The surface our binder covers belongs to an HTH arsR-type domain-containing protein from Rhizobium. It is a mostly helical patch, where serines, an asparagine, a glutamine and small alanines lie among arginines, a lysine and a histidine.

Here is the target: MIDNRNTARQSALLTAICNESRLKILSVLLDDEVTAGNLATVVGLSQSATSQRLAKVRHLKLVTVRREAQTLWYSTDNIAVIKILTLLEELGREGVCCR

And here is the starting design, a helical minibinder of 85 residues: QSRRRRRRRIKRKIKKVLRKMLKEAKKLGASESFIEMVELAINHDDTDKENYQDIAEDAAELAREKGSRKLERLKNQHMKLVAQL

Co-folded model of the target and the binder:
């Protein structure tokens, strides 16, 4: 019997990460902690637009932030995000990306 | 040129609604991250459609959680303006 609460949690997680700019940000964070400024450069958005997206992914609890002096460092320790995005990267390298 | 003037006018209207939304969200005990999203959109001119939609999504969630008809109406006003961009 399928557990409806597990399916609902899975749907919520997938909905939270099912966004191209969020996936881009999260993919960068798989490798290392990054500042908002460096993220803006990598994802090709203004610093303001990047900061607004970072606030959204923080709200969704997909990333964490630590302060060191006057610098904010973003990372992800969400195991589900790490596993899903690692798999998506692997499938992309193998040329079997869905869609 | 007239498209740029129209977009600036619409964004000014969006900022007015966002200020009302911010006041209501603070009263309802909204998270720091939601307050930051709204404040960034009020204070910057380069907020894009995706950021406005993110705000609407989170405002709808808060309105449902707190039973706030006022926040729901503000979210609807916000989305009507965003659709004009």
């Amino acid at each position: 019997m399928i557990d409806n609460r597990n399916t609902a949690r899975q749907s919520a997680l997938l909905t939270a990460i099912c966004n191209e700019s969020r996936l881009k940000i999260l993919s960068v964070l798989l490798d290392d902690e990054v500042t908002a400024g460096n993220l803006a450069t990598v994802v090709g958005l203004s610093q303001s637009a990047t900061s607004q997206r970072l606030a959204k992914v923080r709200h969704l609890k997909l990333v964490t932030v630590r302060r060191e002096a006057q610098t904010l460092w973003y990372s992800t320790d969400n195991i589900a995000v790490i596993k899903i995005l690692t798999l998506l990267e692997e499938l992309g390298r193998e040329g079997v990306c869905c869609r | 040129q007239s498209r740029r003037r129209r977009r600036r006018r619409i964004k000014r209207k969006i900022k007015k609604v966002l200020r009302k939304m911010l006041k209501e969200a603070k009263k309802l005990g909204a998270s720091e991250s939601f307050i930051e999203m709204v404040e960034l959109a009020i204070n910057h001119d380069d907020t894009d459609k995706e950021n406005y939609q993110d705000i609407a999504e989170d405002a709808a969630e808060l309105a449902r959680e707190k039973g706030s008809r006022k926040l729901e109406r503000l979210k609807n006003q916000h989305m009507k303006l965003v659709a004009q961009l």

Every structure and every verdict on binding comes from computation, and none has been checked by experiment. Each mutant is made from the best design so far, the current lead, and compared with it.

We begin with binder Glu36 to Gln and Glu50 to His. Glu36, in the second helix, rests on target Ala55 and forms a salt bridge with Arg58. Glu50, in the third, pairs with target Arg53 and hydrogen-bonds to Asn19 and Ser21. This mutant is predicted to bind more weakly, and has no reliable placement on the target. Both mutations remove a negative charge facing an arginine, so either could be responsible.

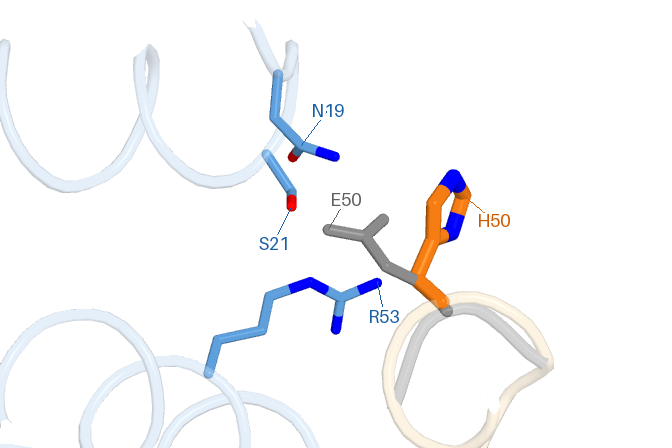
Binder Glu50 to His near target Asn19, Ser21 and Arg53, with the old side chain gray, the new one orange and target residues blue. Throughout, dashed lines are the polar contacts of just the one model drawn; a bond that most other predictions lack is treated as absent in the text.

Next come binder Asp48 to Thr and Glu50 to Pro. Asp48 sits in the loop before the third helix and, like Glu50, pairs with target Arg53. Together they are expected to reduce affinity sharply, and the binding mode becomes uncertain. Arg53 probably misses its acidic partners, and proline may also disturb the helix.

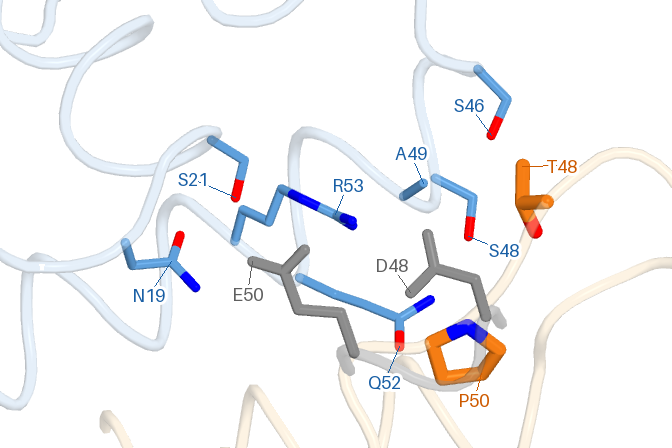
Binder Glu50 to Pro and Asp48 to Thr, overlaid on the earlier pose, near target Asn19, Ser21, Gln52 and Arg53.

Now take binder Ala25 to Leu and Asp58 to Phe. Ala25, in the first helix, has no lasting contact with the target; Asp58, in the third, pairs with target Lys56 and touches His59. Predicted affinity is about the same, so the current lead stays. Phe58 lies against target His59 and Leu60, while binder Glu32, Phe34 and His44 gain interactions with target Arg58, His59 and Ser48, respectively. Binder Glu50, however, lets go of target Ser21 and Arg53. Gains and losses may simply cancel.

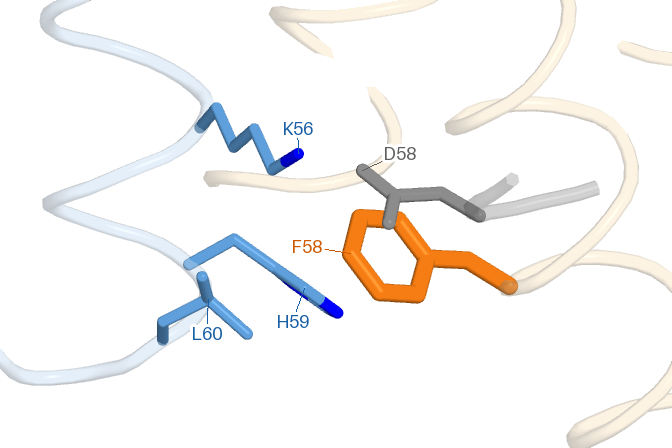
Binder Asp58 to Phe, with target Lys56, His59 and Leu60.

What about binder Leu40 to Phe? This second-helix leucine nestles against target Ser51 and Gln52. The mutation is expected to reduce affinity. We have no dependable complex to inspect, but a broad, rigid ring may fit this spot less well than a branched chain.

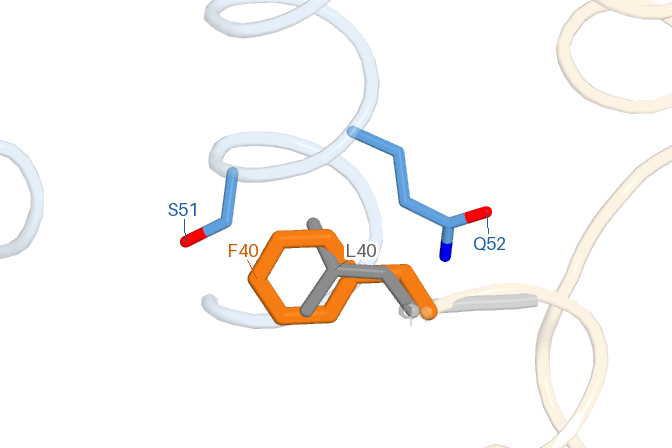
Binder Leu40 to Phe beside target Ser51 and Gln52.

Another mutant combines binder Glu36 to Gln with Asp48 to Tyr, replacing partners of target Arg58 and Arg53. It is predicted to bind much more weakly, and its position is unresolved. Losing charge pairing in separate parts of the site is a plausible cause, though the bulk of tyrosine could contribute.

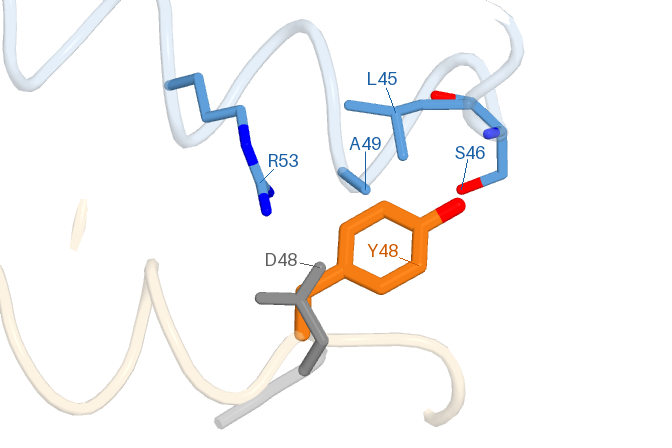
Binder Asp48 to Tyr, overlaid on the earlier pose, with target Leu45, Ser46, Ala49 and Arg53.

Consider binder Leu40 to Arg with Asp54 to Ser. Leu40 covers target Ser51 and Gln52, while Asp54, in the third helix, bridges to target Arg22 and leans on Lys56. Expected affinity falls steeply, with no clear bound arrangement. The pair adds a positive charge and removes a negative one, which presumably suits this basic surface poorly.

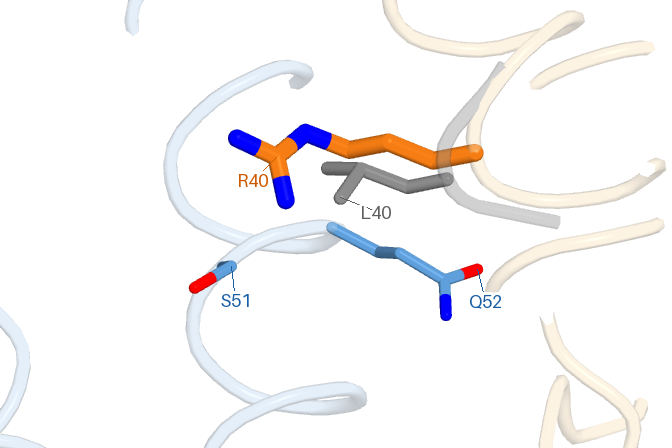
Binder Leu40 to Arg, with target Ser51 and Gln52.

We turn to binder Glu36 to His and Asp46 to Val. Glu36 pairs with target Arg58, and Asp46 reaches from the binder's loop to hydrogen-bond with target Ser46 and Ser48. The prediction is much weaker binding. The new contacts are uncertain, but valine's side chain cannot accept hydrogen bonds and histidine offers arginine no negative charge, so both may hurt.

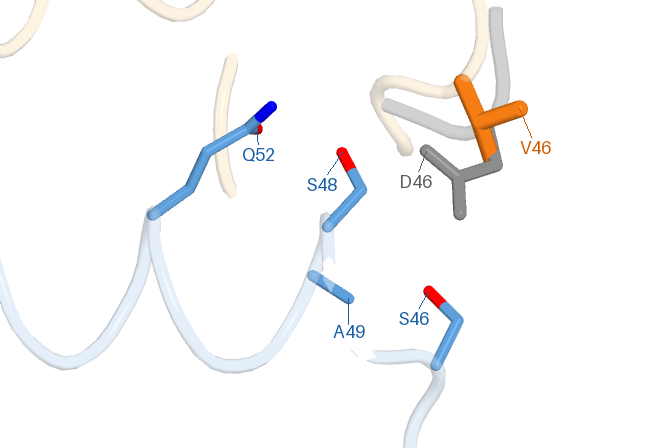
Binder Asp46 to Val among target Ser46, Ser48, Ala49 and Gln52.

Suppose we change binder Glu36 to Ile and Glu61 to Lys. The first meets target Ala55 and Arg58; the second, in the third helix, only grazes target His59. This combination is expected to reduce affinity, and yields no trustworthy pose. Both mutations make the binder more positive, a likely disadvantage here.

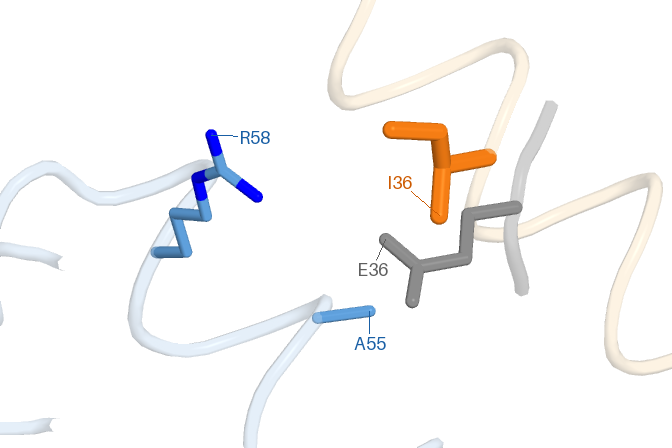
Binder Glu36 to Ile beside target Ala55 and Arg58.

Now comes binder Asp46 to Asn by itself, at the residue bonded to target Ser46 and Ser48. The mutant is predicted to bind more weakly, without a settled position. Asparagine has nearly the same shape and can still hydrogen-bond, which suggests that the charged carboxylate itself matters.

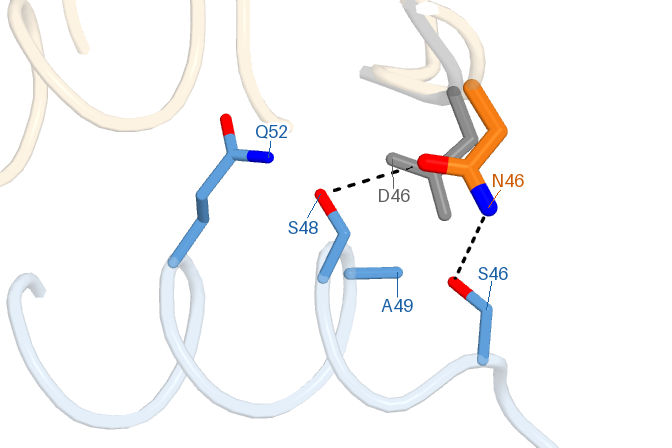
Binder Asp46 to Asn, with target Ser46, Ser48, Ala49 and Gln52.

Our next pair is binder Glu36 to Lys and Asp58 to Tyr, at the acids that meet target Arg58 and Lys56. It is expected to reduce affinity greatly, and the geometry is left in doubt. Because an earlier mutant tolerated a ring at binder position 58, I suspect repulsion between the new lysine and target Arg58, although this pair cannot establish that.

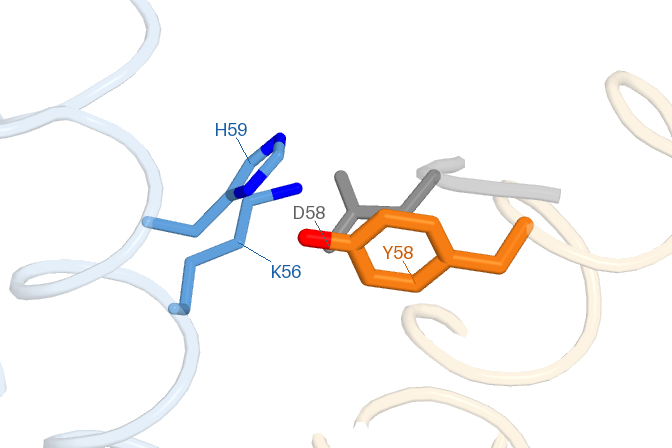
Binder Asp58 to Tyr near target Lys56 and His59.

Then we have binder Leu40 to Asp with Asp46 to Asn. Leu40 contacts target Ser51 and Gln52, and Asp46 target Ser46 and Ser48. Much weaker binding is predicted, with no convincing placement. The drop exceeds that for Asp46 to Asn alone, suggesting that position 40 needs nonpolar contact and that an acid is not welcome everywhere on a basic surface.

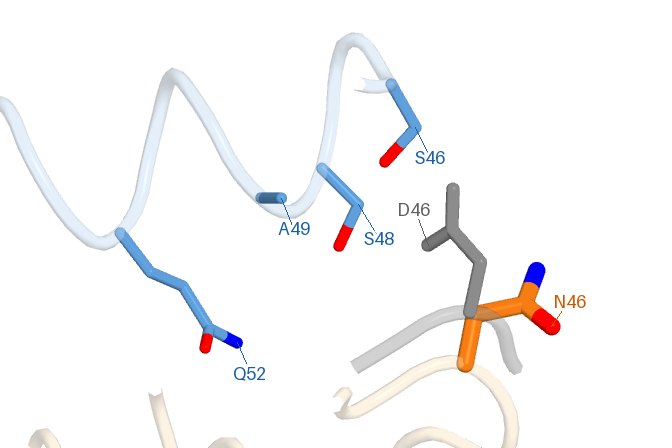
Binder Asp46 to Asn in the double mutant, near target Ser46, Ser48, Ala49 and Gln52.

In the binder's fourth helix, Lys80 to Ala changes a residue with no persistent target contact. Predicted affinity is essentially unchanged. Alanine does not engage the target either, so this charge is probably too remote to matter. The mutation is not kept.

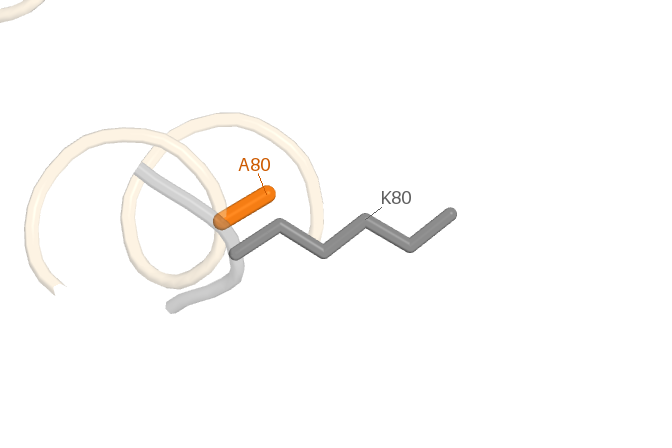
Binder Lys80 to Ala, with no target residue close enough to draw.

Back in the third helix, binder Glu50 to Leu replaces the acid that meets target Asn19, Ser21 and Arg53. This is expected to reduce affinity. The new contacts cannot be read reliably, but leucine's side chain supplies neither hydrogen bonds nor charge, and this polar corner appears to prefer a residue that does.

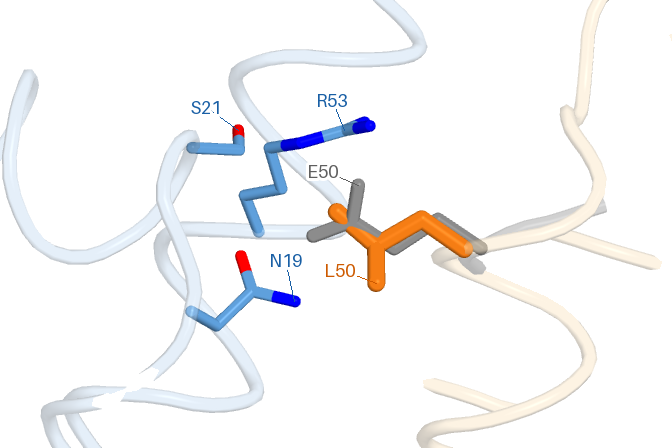
Binder Glu50 to Leu, with target Asn19, Ser21 and Arg53.

In that same helix, consider binder Asn51 to Ala and Glu57 to Ile. Asn51 lies against target Gln52 and hydrogen-bonds to it and Arg53; Glu57 pairs with target Lys56. This mutant is predicted to bind much more tightly, and becomes the current lead. Ala51 still touches target Gln52, while Ile57 only brushes Lys56. Binder Met37 gains a backbone hydrogen bond to target Gln52, as binder Thr47 leaves that glutamine and Asp46 loses its bond to target Ser46. Perhaps the smaller alanine lets the glutamine settle against the binder's second helix. Alanine also favors helices, but we cannot divide the credit between the mutations.

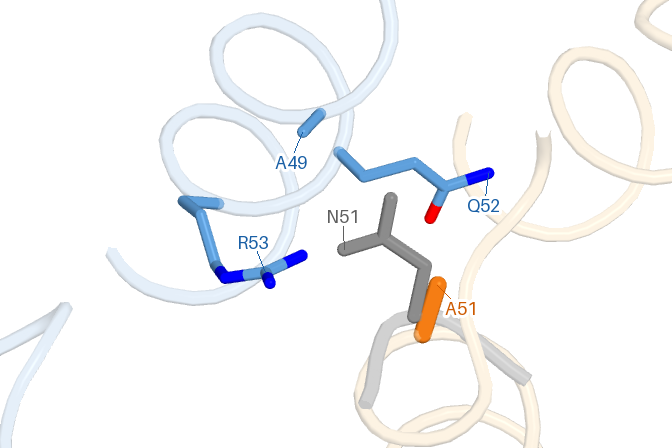
Binder Asn51 to Ala near target Ala49, Gln52 and Arg53.

On this new background we revisit binder Leu40 to Phe, with the leucine still against target Ser51 and Gln52. The mutation is expected to reduce affinity substantially. The ring keeps those neighbors and reaches target Ser48, but target Gln52 trades its bond to binder Met37 for one to binder Thr47, and binder Ser33 slips off target Arg58. The extra bulk may undo the arrangement around the glutamine.

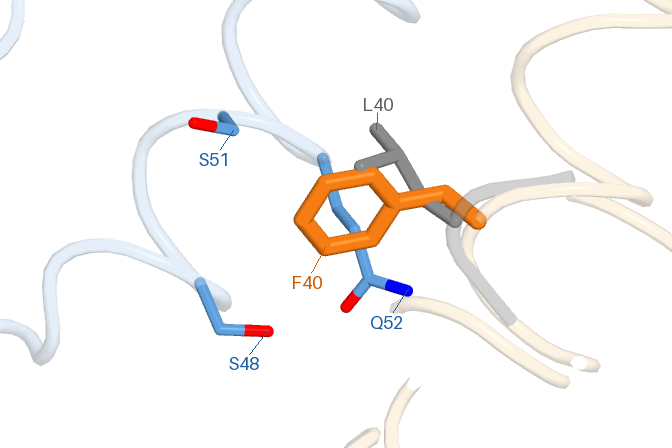
Binder Leu40 to Phe, with target Ser48, Ser51 and Gln52.

Early in the second helix, binder Ser33 to Asp alters a residue that touches target Arg58 and His59 and hydrogen-bonds to the histidine. The change is expected to enhance affinity, and joins Ala51 and Ile57 in the current lead. Asp33 stays against both target residues, exchanging the hydrogen bond for a salt bridge with Arg58. That added charge pairing is the likely benefit.

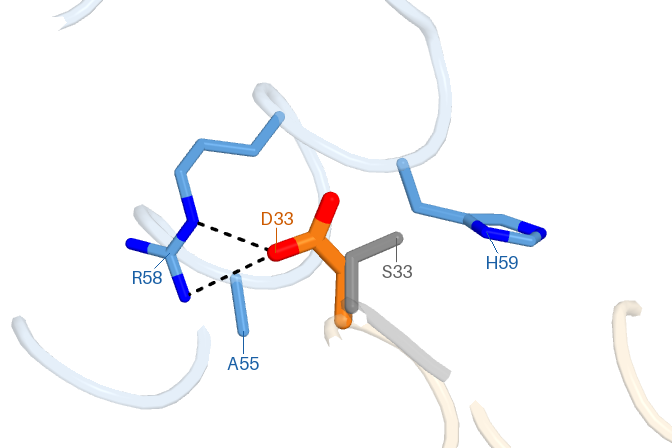
Binder Ser33 to Asp beside target Ala55, Arg58 and His59.

Now we combine binder Asp46 to Leu and Glu50 to Trp. In the current lead, Asp46 bonds to target Ser48, and Glu50 to target Asn19 and Arg53. The mutant is predicted to bind far more weakly, with no well-defined complex. Large hydrophobic groups probably cannot stand in for these acids, consistent with the single mutations at both positions.

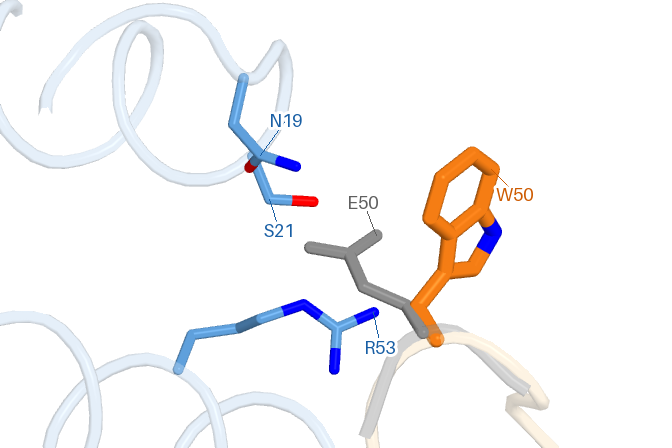
Binder Glu50 to Trp, overlaid on the earlier pose, with target Asn19, Ser21 and Arg53.

In the loop before the second helix, binder Ser31 to His replaces a hydrogen-bond partner of target His59. Expected affinity hardly moves, so serine stays. The new histidine rests against target His59, and binder Asp33 gains a hydrogen bond to that residue's backbone, possibly making up for the one lost.

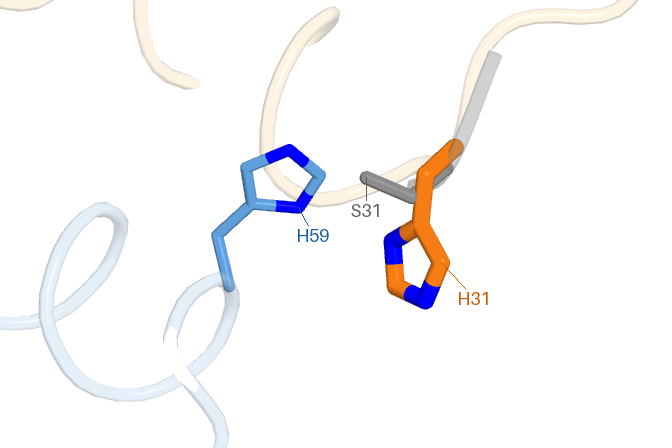
Binder Ser31 to His next to target His59.

The best design overall therefore carries Ser33 to Asp, Asn51 to Ala and Glu57 to Ile. Its interface is modelled with confidence, and it is predicted to bind much more tightly than the starting design.

Here is its sequence: QSRRRRRRRIKRKIKKVLRKMLKEAKKLGASEDFIEMVELAINHDDTDKEAYQDIAIDAAELAREKGSRKLERLKNQHMKLVAQL

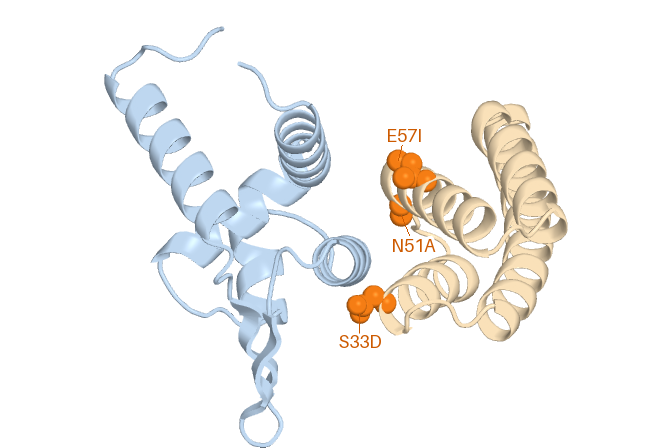
The whole final complex, with the target pale blue, the binder pale orange and side chains that differ from the start as orange spheres.

So what does this target want? The predictions favor well-placed acids around a compact, nonpolar center. Single mutations support binder Asp33 against target Arg58, binder Asp46 against target Ser48, and binder Glu50 against target Asn19 and Arg53. Binder Glu36, Asp48 and Asp54 pair with target Arg58, Arg53 and Arg22, respectively, and look worth keeping, though each changes only alongside another residue.

At the center, the favored design puts binder Met37, Leu40 and a small Ala51 around target Gln52, bearing in mind that Ala51 arrives together with Ile57. There appears to be more freedom at binder positions 31 and 80, and perhaps 58. What the predictions discourage is a ring or a charge in place of Leu40, neutral replacements for Asp46 or Glu50, and new positive charges facing the target's basic side chains.